# Changes to an antibody Fv against a YhcG N-terminal domain-containing protein

The binder covered a surface made of a small-residue loop, the charged helical segments on either side of it, and the strands and turn leading to the target's C-terminus. Acidic side chains lay there alongside hydrophobic patches and exposed backbone. The target was a YhcG N-terminal domain-containing protein from Enterobacterales, and the binder was an antibody Fv.

Target sequence: MLSNSIRPQYTIYYLGAKLIQCIREQASSTLDSIDLFDKFRKKTTSKITFVQYMYTLNWLYLLDLIELNENGDIVICF

Starting design: VH: QVQLVQSGAEVKKPGASVKVSCKAFGYTSLKYAIHWVRQAPGQGLEWVGWIKPRFGYTNYAQKFQGRVTMTRDTSISTAYMELSRLRSDDTAVYYCAREGENVPGWAIWGQGTMVTVSS VL: DIQMTQSPSSVSASVGDRVTIACRASESVSSYLNWYQQRPGKAPQLLIYAASTRPSGVPSRFSGSGSGTDFTLTINSLQPEDFATYYCQQDYGSPVTFGGGTKLEIK

In silico complex, binder last:
Amino acid sequence: MLSNSIRPQYTIYYLGAKLIQCIREQASSTLDSIDLFDKFRKKTTSKITFVQYMYTLNWLYLLDLIELNENGDIVICF
Amino acid sequence: QVQLVQSGAEVKKPGASVKVSCKAFGYTSLKYAIHWVRQAPGQGLEWVGWIKPRFGYTNYAQKFQGRVTMTRDTSISTAYMELSRLRSDDTAVYYCAREGENVPGWAIWGQGTMVTVSS
Amino acid sequence: DIQMTQSPSSVSASVGDRVTIACRASESVSSYLNWYQQRPGKAPQLLIYAASTRPSGVPSRFSGSGSGTDFTLTINSLQPEDFATYYCQQDYGSPVTFGGGTKLEIK
Repeated sequence: MLSNSIRPQYTIYYLGAKLIQCIREQASSTLDSIDLFDKFRKKTTSKITFVQYMYTLNWLYLLDLIELNENGDIVICF
Repeated sequence: QVQLVQSGAEVKKPGASVKVSCKAFGYTSLKYAIHWVRQAPGQGLEWVGWIKPRFGYTNYAQKFQGRVTMTRDTSISTAYMELSRLRSDDTAVYYCAREGENVPGWAIWGQGTMVTVSS
Repeated sequence: DIQMTQSPSSVSASVGDRVTIACRASESVSSYLNWYQQRPGKAPQLLIYAASTRPSGVPSRFSGSGSGTDFTLTINSLQPEDFATYYCQQDYGSPVTFGGGTKLEIK
């Protein structure tokens, strides 16, 4: 029986692409992480959990697409 | 500390194009967008758009979509804004601006470039 | 688009006075509200960011408050160099929008 659970690699890839689309539409290059999460959920229409969002952010960080500043805000590098 | 220095004033006829430059001096980072704002004489501030220098992504105010092009040359730390099909109501001072290090607001502004469009 | 309504459009006050400038957003901008000071013939300068945070180098007589839709800039003990136009700006939504400005004239 195949699991209906979301595979980690499929979830991160898909969510990463959607988060990048959301970020490209933002006017500000520095965002509060909770405000970005709220915007992200509104744009994707899925019931994305905060944990899935955090993994997605970590993936973007590893790709050098975002950073954290000294205030803990997300700095968009693309 | 970063400084933004813009190209000099321009006088143009209706229908022409103008390209304004904004060069960054000091520690420069590819992670901060360069915003463009204009101010017509005696008027308030109007956002034109931004360019993010690392990959060249842009976001333009709808009013300027189709007439504005923002580009950059990261090798010389310079952003450009080109506005085409100029008309008299494009007469304004054009500013570039950037967020400061660890400062979400736009702490760093160019000196402004006056663009005059007259027949 | 998020409209920013700024009031008053101008104010005349004496040195030492307390001045309050209001800014209202047409929808919530959370705390994504910045204040700029623009002296005649000069580029704007950041005065307050994130509604209430004063960047380094800005005098303590400037303070910001509010969240959501209603924001204020307060200048305590007005100084002669505070003659300028003040703009609020939201960077929560796209497009970025500014208030219409408040011209402060010092007697």

All structures and binding outcomes here were computed, and none came from an assay. The prefixes H: and L: mark the binder's heavy and light chains, each numbered sequentially, while residues without a prefix belong to the target. Each candidate was built from and compared with the current lead, initially the starting design.

## 1. H:Arg54 to His and H:Tyr57 to Phe

Changing H:Arg54 to His and H:Tyr57 to Phe left predicted binding about the same, and neither was kept. The arginine had hydrogen-bonded to the Asp64 backbone and rested against Asp64 and Cys77, whereas histidine only grazed Cys77. Phenylalanine retained the tyrosine's contact with Arg24 but not with Phe78.

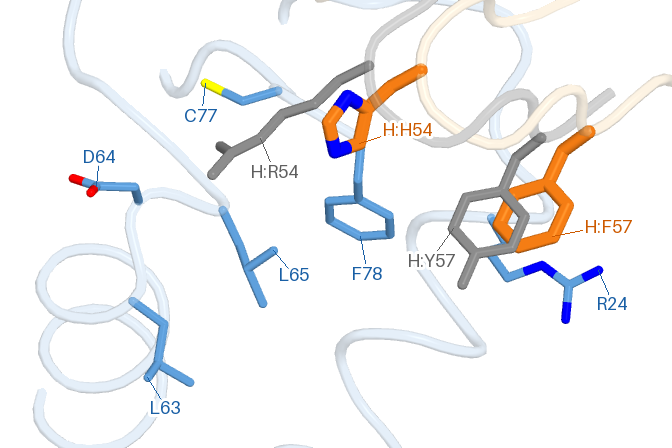
H:Arg54 to His and H:Tyr57 to Phe near Arg24, Asp64, Cys77 and Phe78, with old side chains gray, new ones orange and target residues blue. Only one of the repeated predictions is pictured each time, with dashes for its possible hydrogen bonds; the discussion ignores those that don't recur across predictions.

## 2. H:Ser29 to Thr and H:Tyr57 to Phe

With H:Ser29 to Thr and H:Tyr57 to Phe, computed binding went up, and this candidate became the current lead. Neither serine nor threonine held a steady target contact. H:Phe57 lay against Arg24 and Phe78 as tyrosine had, so that packing did not need the hydroxyl. Elsewhere, L:Ser30 gained a hydrogen bond to Asp35. The contacts did not single out either change as the cause.

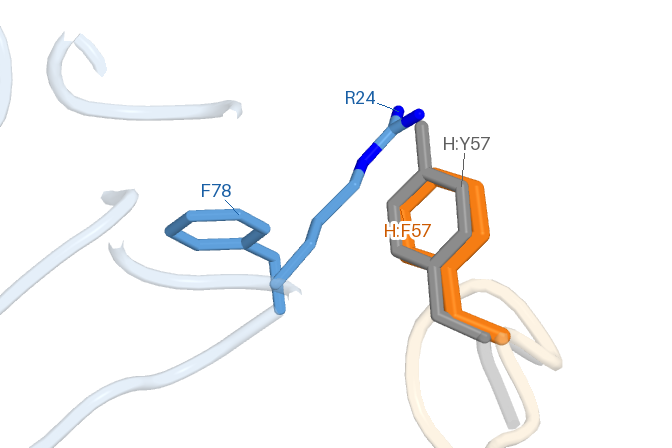
H:Tyr57 to Phe beside Arg24 and Phe78.

## 3. L:Tyr32 to Val

L:Tyr32 to Val made no clear difference to predicted binding and was dropped. This CDR-L1 tyrosine had contacted Leu31 and hydrogen-bonded to Asp35 and the Asp32 backbone, while valine made no steady contact. New contacts from H:Asn102 to Asn69 and Asn71 may have offset the loss.

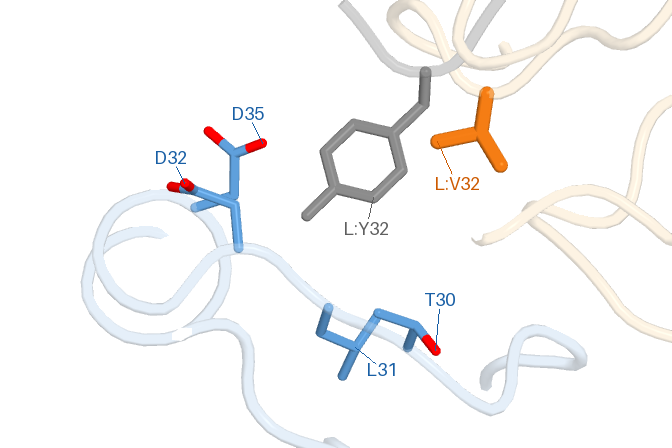
L:Tyr32 to Val near Leu31, Asp32 and Asp35.

## 4. H:Pro104 to Lys and L:Gly93 to Glu

H:Pro104 to Lys together with L:Gly93 to Glu improved the modelled interface, and both were carried forward. In CDR-H3, lysine preserved the proline's contact with Thr30 and added a salt bridge to Asp73. In CDR-L3, glycine had brushed Ala27 and Lys39, and glutamate brushed only Ala27. The new charge pair was a plausible source of the gain, although neither change was tested alone.

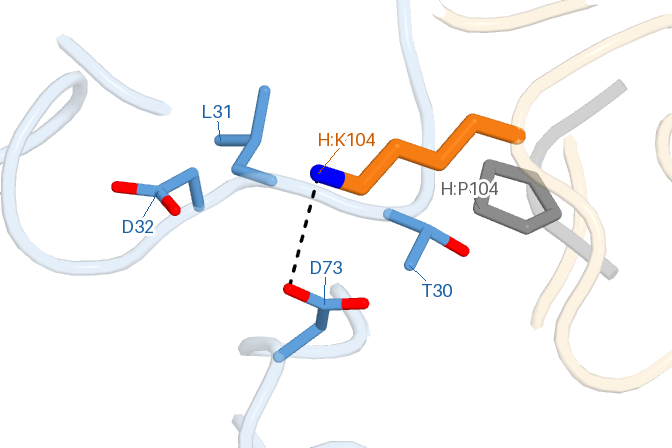
H:Pro104 to Lys near Thr30 and Asp73.

## 5. H:Lys31 to Arg

After H:Lys31 to Arg in CDR-H1, predicted binding was weaker, so lysine stayed. Both residues formed a salt bridge with Glu67 and lay against Val75 and Cys77. However, H:Tyr32 lost Ser29, and H:Arg54 lost Cys77 and Phe78. Despite hydrogen bonds gained elsewhere, the bulkier guanidinium group may have unsettled its neighbours.

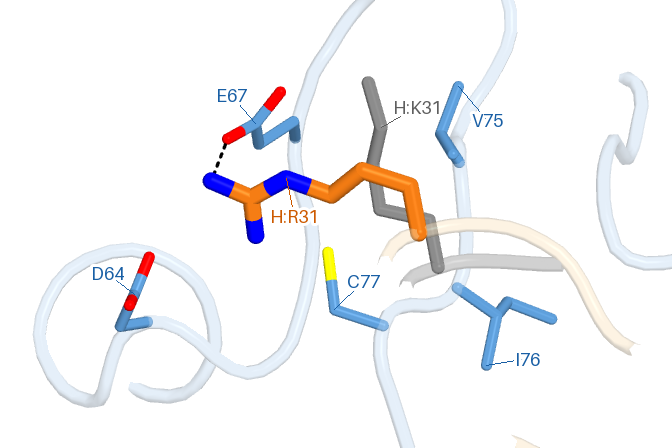
H:Lys31 to Arg beside Glu67, Val75 and Cys77.

## 6. H:Arg54 to Ser

H:Arg54 to Ser sent computed binding down and was rejected. From CDR-H2, arginine had reached Asp64 through a salt bridge and a hydrogen bond to its backbone, while also engaging Cys77 and Phe78. Serine kept only the bond to the Cys77 backbone, probably because it was too small to span the site.

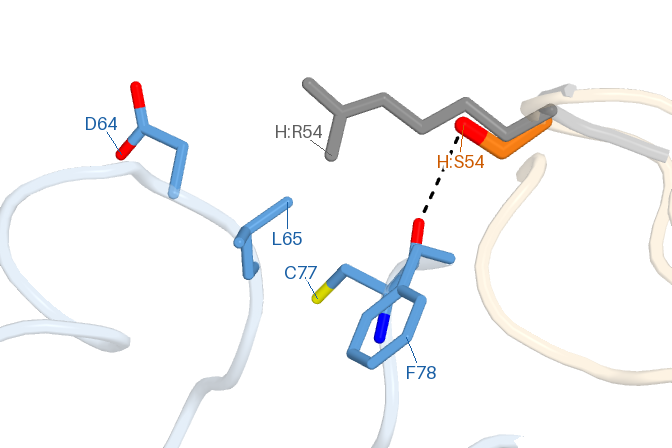
H:Arg54 to Ser near Asp64, Cys77 and Phe78.

## 7. L:Ser30 to Tyr

With L:Ser30 to Tyr, computed binding held level and the current lead stood. Serine had scarcely reached Asp35, whereas tyrosine hydrogen-bonded to Asp38 and Lys42. Meanwhile L:Asp91 lost its hydrogen bonding to Ser28, suggesting that one set of contacts had been traded for another.

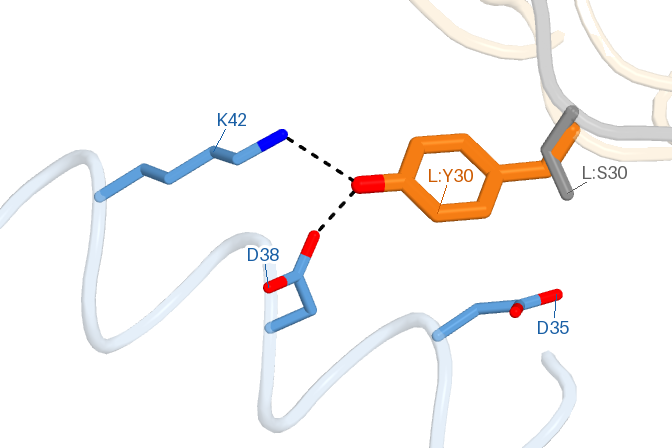
L:Ser30 to Tyr near Asp35, Asp38 and Lys42.

## 8. L:Pro95 to Ser

L:Pro95 to Ser gave stronger predicted binding and was adopted. Proline had made no steady contact, and serine only skimmed Ala27. Around it, however, H:His35 and H:Trp50 settled against Ala27, and L:Glu93 formed a backbone-to-backbone hydrogen bond with the same residue. Removing the rigid proline may have let CDR-L3 and its neighbours fit the target loop more closely.

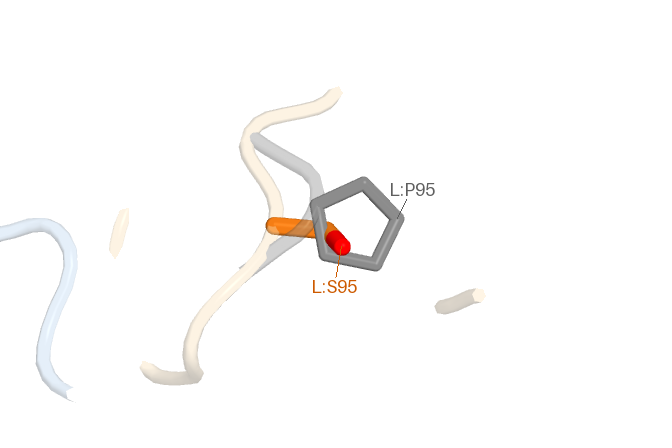
L:Pro95 to Ser, with no target residue near enough to draw.

## 9. L:Tyr32 to Asn

Changing L:Tyr32 to Asn left computed binding much as it was, and tyrosine was retained. Asparagine preserved the hydrogen bond to Asp35 but gave up the ring's packing against Ser28, Leu31 and Asp35. Like the valine result, this suggested that the ring mattered less than its contacts implied.

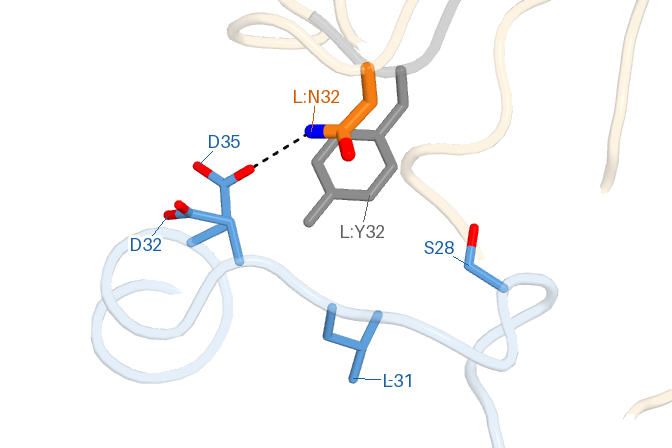
L:Tyr32 to Asn near Ser28, Leu31 and Asp35.

## 10. H:Lys52 to Trp and L:Tyr92 to Glu

When H:Lys52 to Trp was combined with L:Tyr92 to Glu, the modelled interface deteriorated sharply, and both were discarded. The lysine had donated hydrogen bonds to the backbone of Ile23, Arg24 and Gln26, at the end of a helix. Tryptophan lay against Ser29, Ile76 and Phe78 without those bonds. On the light chain, glutamate replaced packing and a backbone hydrogen bond at Lys39 with a salt bridge. An ammonium group suits exposed helix-end carbonyls, so its loss was a likely cause, but the changes were not separated.

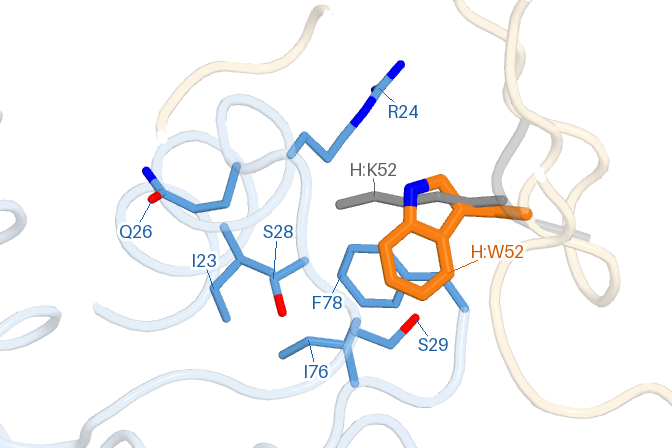
H:Lys52 to Trp near Ile23, Arg24, Gln26 and Phe78.

## 11. H:Arg54 to Asp

H:Arg54 to Asp weakened predicted binding and was not kept. Aspartate still touched Phe78 but lost the hydrogen bonds to the Asp64 and Cys77 backbone, and it brought negative charge near Asp64. Histidine had been tolerated in an earlier, paired change, so the site may have preferred a larger, non-acidic side chain without strictly requiring arginine.

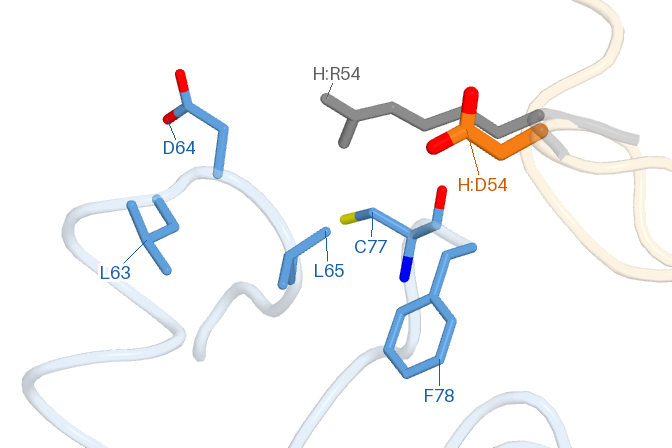
H:Arg54 to Asp near Asp64, Cys77 and Phe78.

## 12. H:His35 to Ile

For H:His35 to Ile, predicted binding was essentially unchanged, and histidine remained. It had touched Ala27 and hydrogen-bonded to its backbone, whereas isoleucine had no steady target contact. The contacts did not explain why this loss was tolerated.

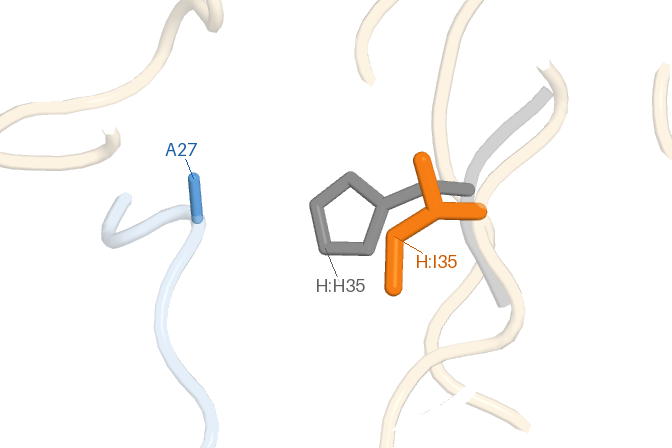
H:His35 to Ile beside Ala27.

## 13. H:Glu99 to Thr

On changing H:Glu99 to Thr, computed binding went down, so glutamate was kept. This CDR-H3 residue had hydrogen-bonded to the backbone of Ser29 and Thr30 and to the Thr30 side chain. Threonine merely rested against Ser29, which also lost its contacts with H:Tyr32 and H:Ala33. The loop's hydrogen-bond donors appeared to favor a carboxylate with enough reach.

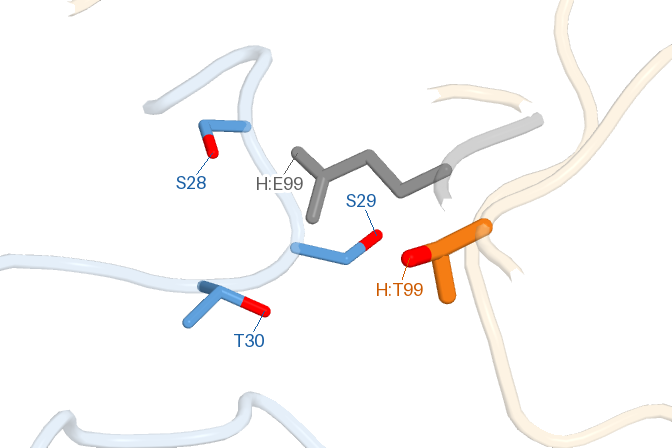
H:Glu99 to Thr near Ser28, Ser29 and Thr30.

## 14. H:Phe57 to Tyr

H:Phe57 to Tyr restored the starting residue with no appreciable shift in computed binding, and phenylalanine stayed. Tyrosine kept the contact with Arg24 but not with Phe78. Either ring thus seemed acceptable, which cautioned against crediting phenylalanine alone for the gain in candidate 2.

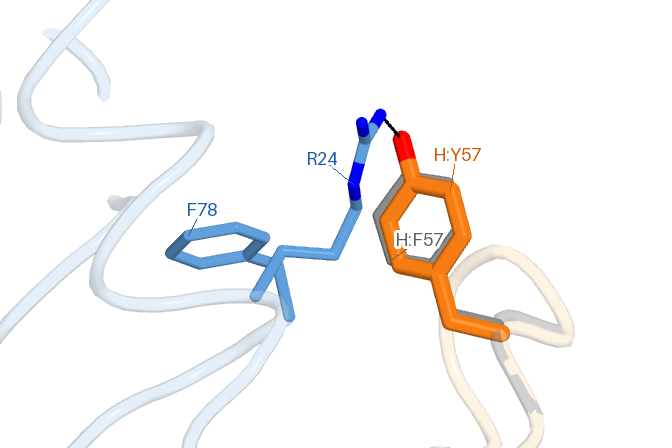
H:Phe57 to Tyr beside Arg24 and Phe78.

## 15. H:Gly100 to Lys

With H:Gly100 to Lys, the modelled interface improved, and the candidate became the current lead. Neither residue contacted the target steadily, and the only added contact was between H:Lys31 and Val75. A stiffer CDR-H3 or longer-range attraction to acidic target residues was possible, but the contacts left the cause open.

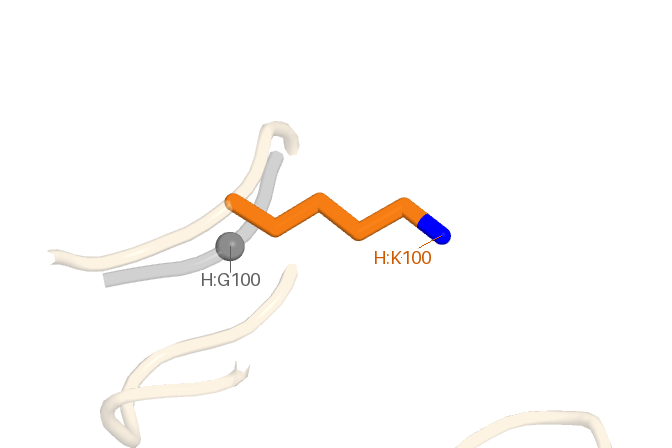
H:Gly100 to Lys, with no target residue close enough to show.

## 16. H:Lys31 to Tyr and H:His35 to Leu

Pairing H:Lys31 to Tyr with H:His35 to Leu made predicted binding far weaker, and neither was retained. Tyrosine touched Cys77 but lost Val75 and the salt bridge to Glu67, while leucine lost the histidine's hold on Ala27. Since isoleucine had been tolerated in place of H:His35, removal of the lysine was the likelier cause, though leucine was never tested alone.

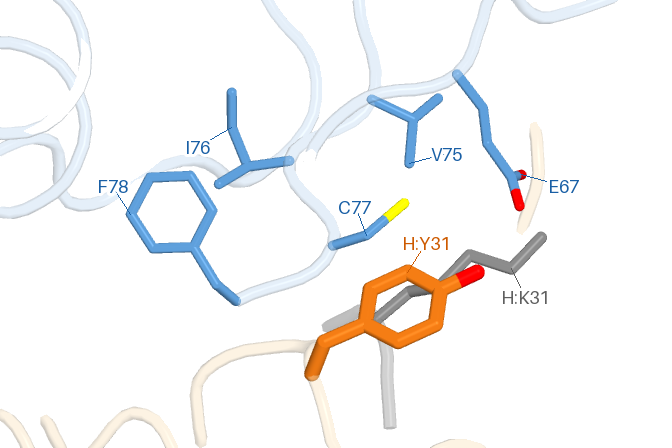
H:Lys31 to Tyr near Glu67, Val75 and Cys77.

## The final design and the target's preferences

Candidate 15 was the best overall, with predicted binding far stronger than at the start and a confidently modelled interface. It carried H:Ser29 to Thr, H:Tyr57 to Phe, H:Gly100 to Lys, H:Pro104 to Lys, L:Gly93 to Glu and L:Pro95 to Ser.

Final design: VH: QVQLVQSGAEVKKPGASVKVSCKAFGYTTLKYAIHWVRQAPGQGLEWVGWIKPRFGFTNYAQKFQGRVTMTRDTSISTAYMELSRLRSDDTAVYYCAREKENVKGWAIWGQGTMVTVSS VL: DIQMTQSPSSVSASVGDRVTIACRASESVSSYLNWYQQRPGKAPQLLIYAASTRPSGVPSRFSGSGSGTDFTLTINSLQPEDFATYYCQQDYESSVTFGGGTKLEIK

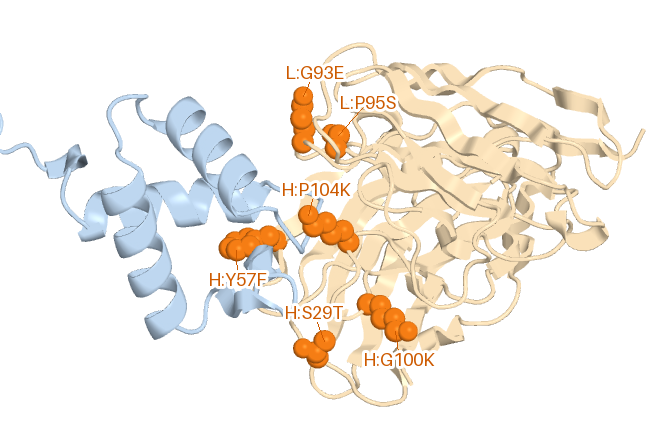
The whole final complex, with the target pale blue, the binder pale orange and side chains that differ from the start as orange spheres.

The predictions favored an interface carried by long, charged heavy-chain residues. Single changes supported H:Lys31 against Glu67, H:Arg54 across the Asp64 and Cys77 backbone, and H:Glu99 at Ser29 and Thr30. Paired changes pointed less firmly to H:Lys52 at the helix end and H:Lys104 beside Asp73. L:Ser95 and H:Lys100 were also favored, apparently through indirect effects.

Either phenylalanine or tyrosine served against Arg24, and L:Tyr32 and H:His35 tolerated the single replacements tried. The predictions argued against a small or acidic residue in place of H:Arg54, a short neutral one in place of H:Glu99, and bulkier substitutes for H:Lys31 and probably H:Lys52. Above all, they favored side chains with the reach and polarity to meet this target's exposed backbone and carboxylates.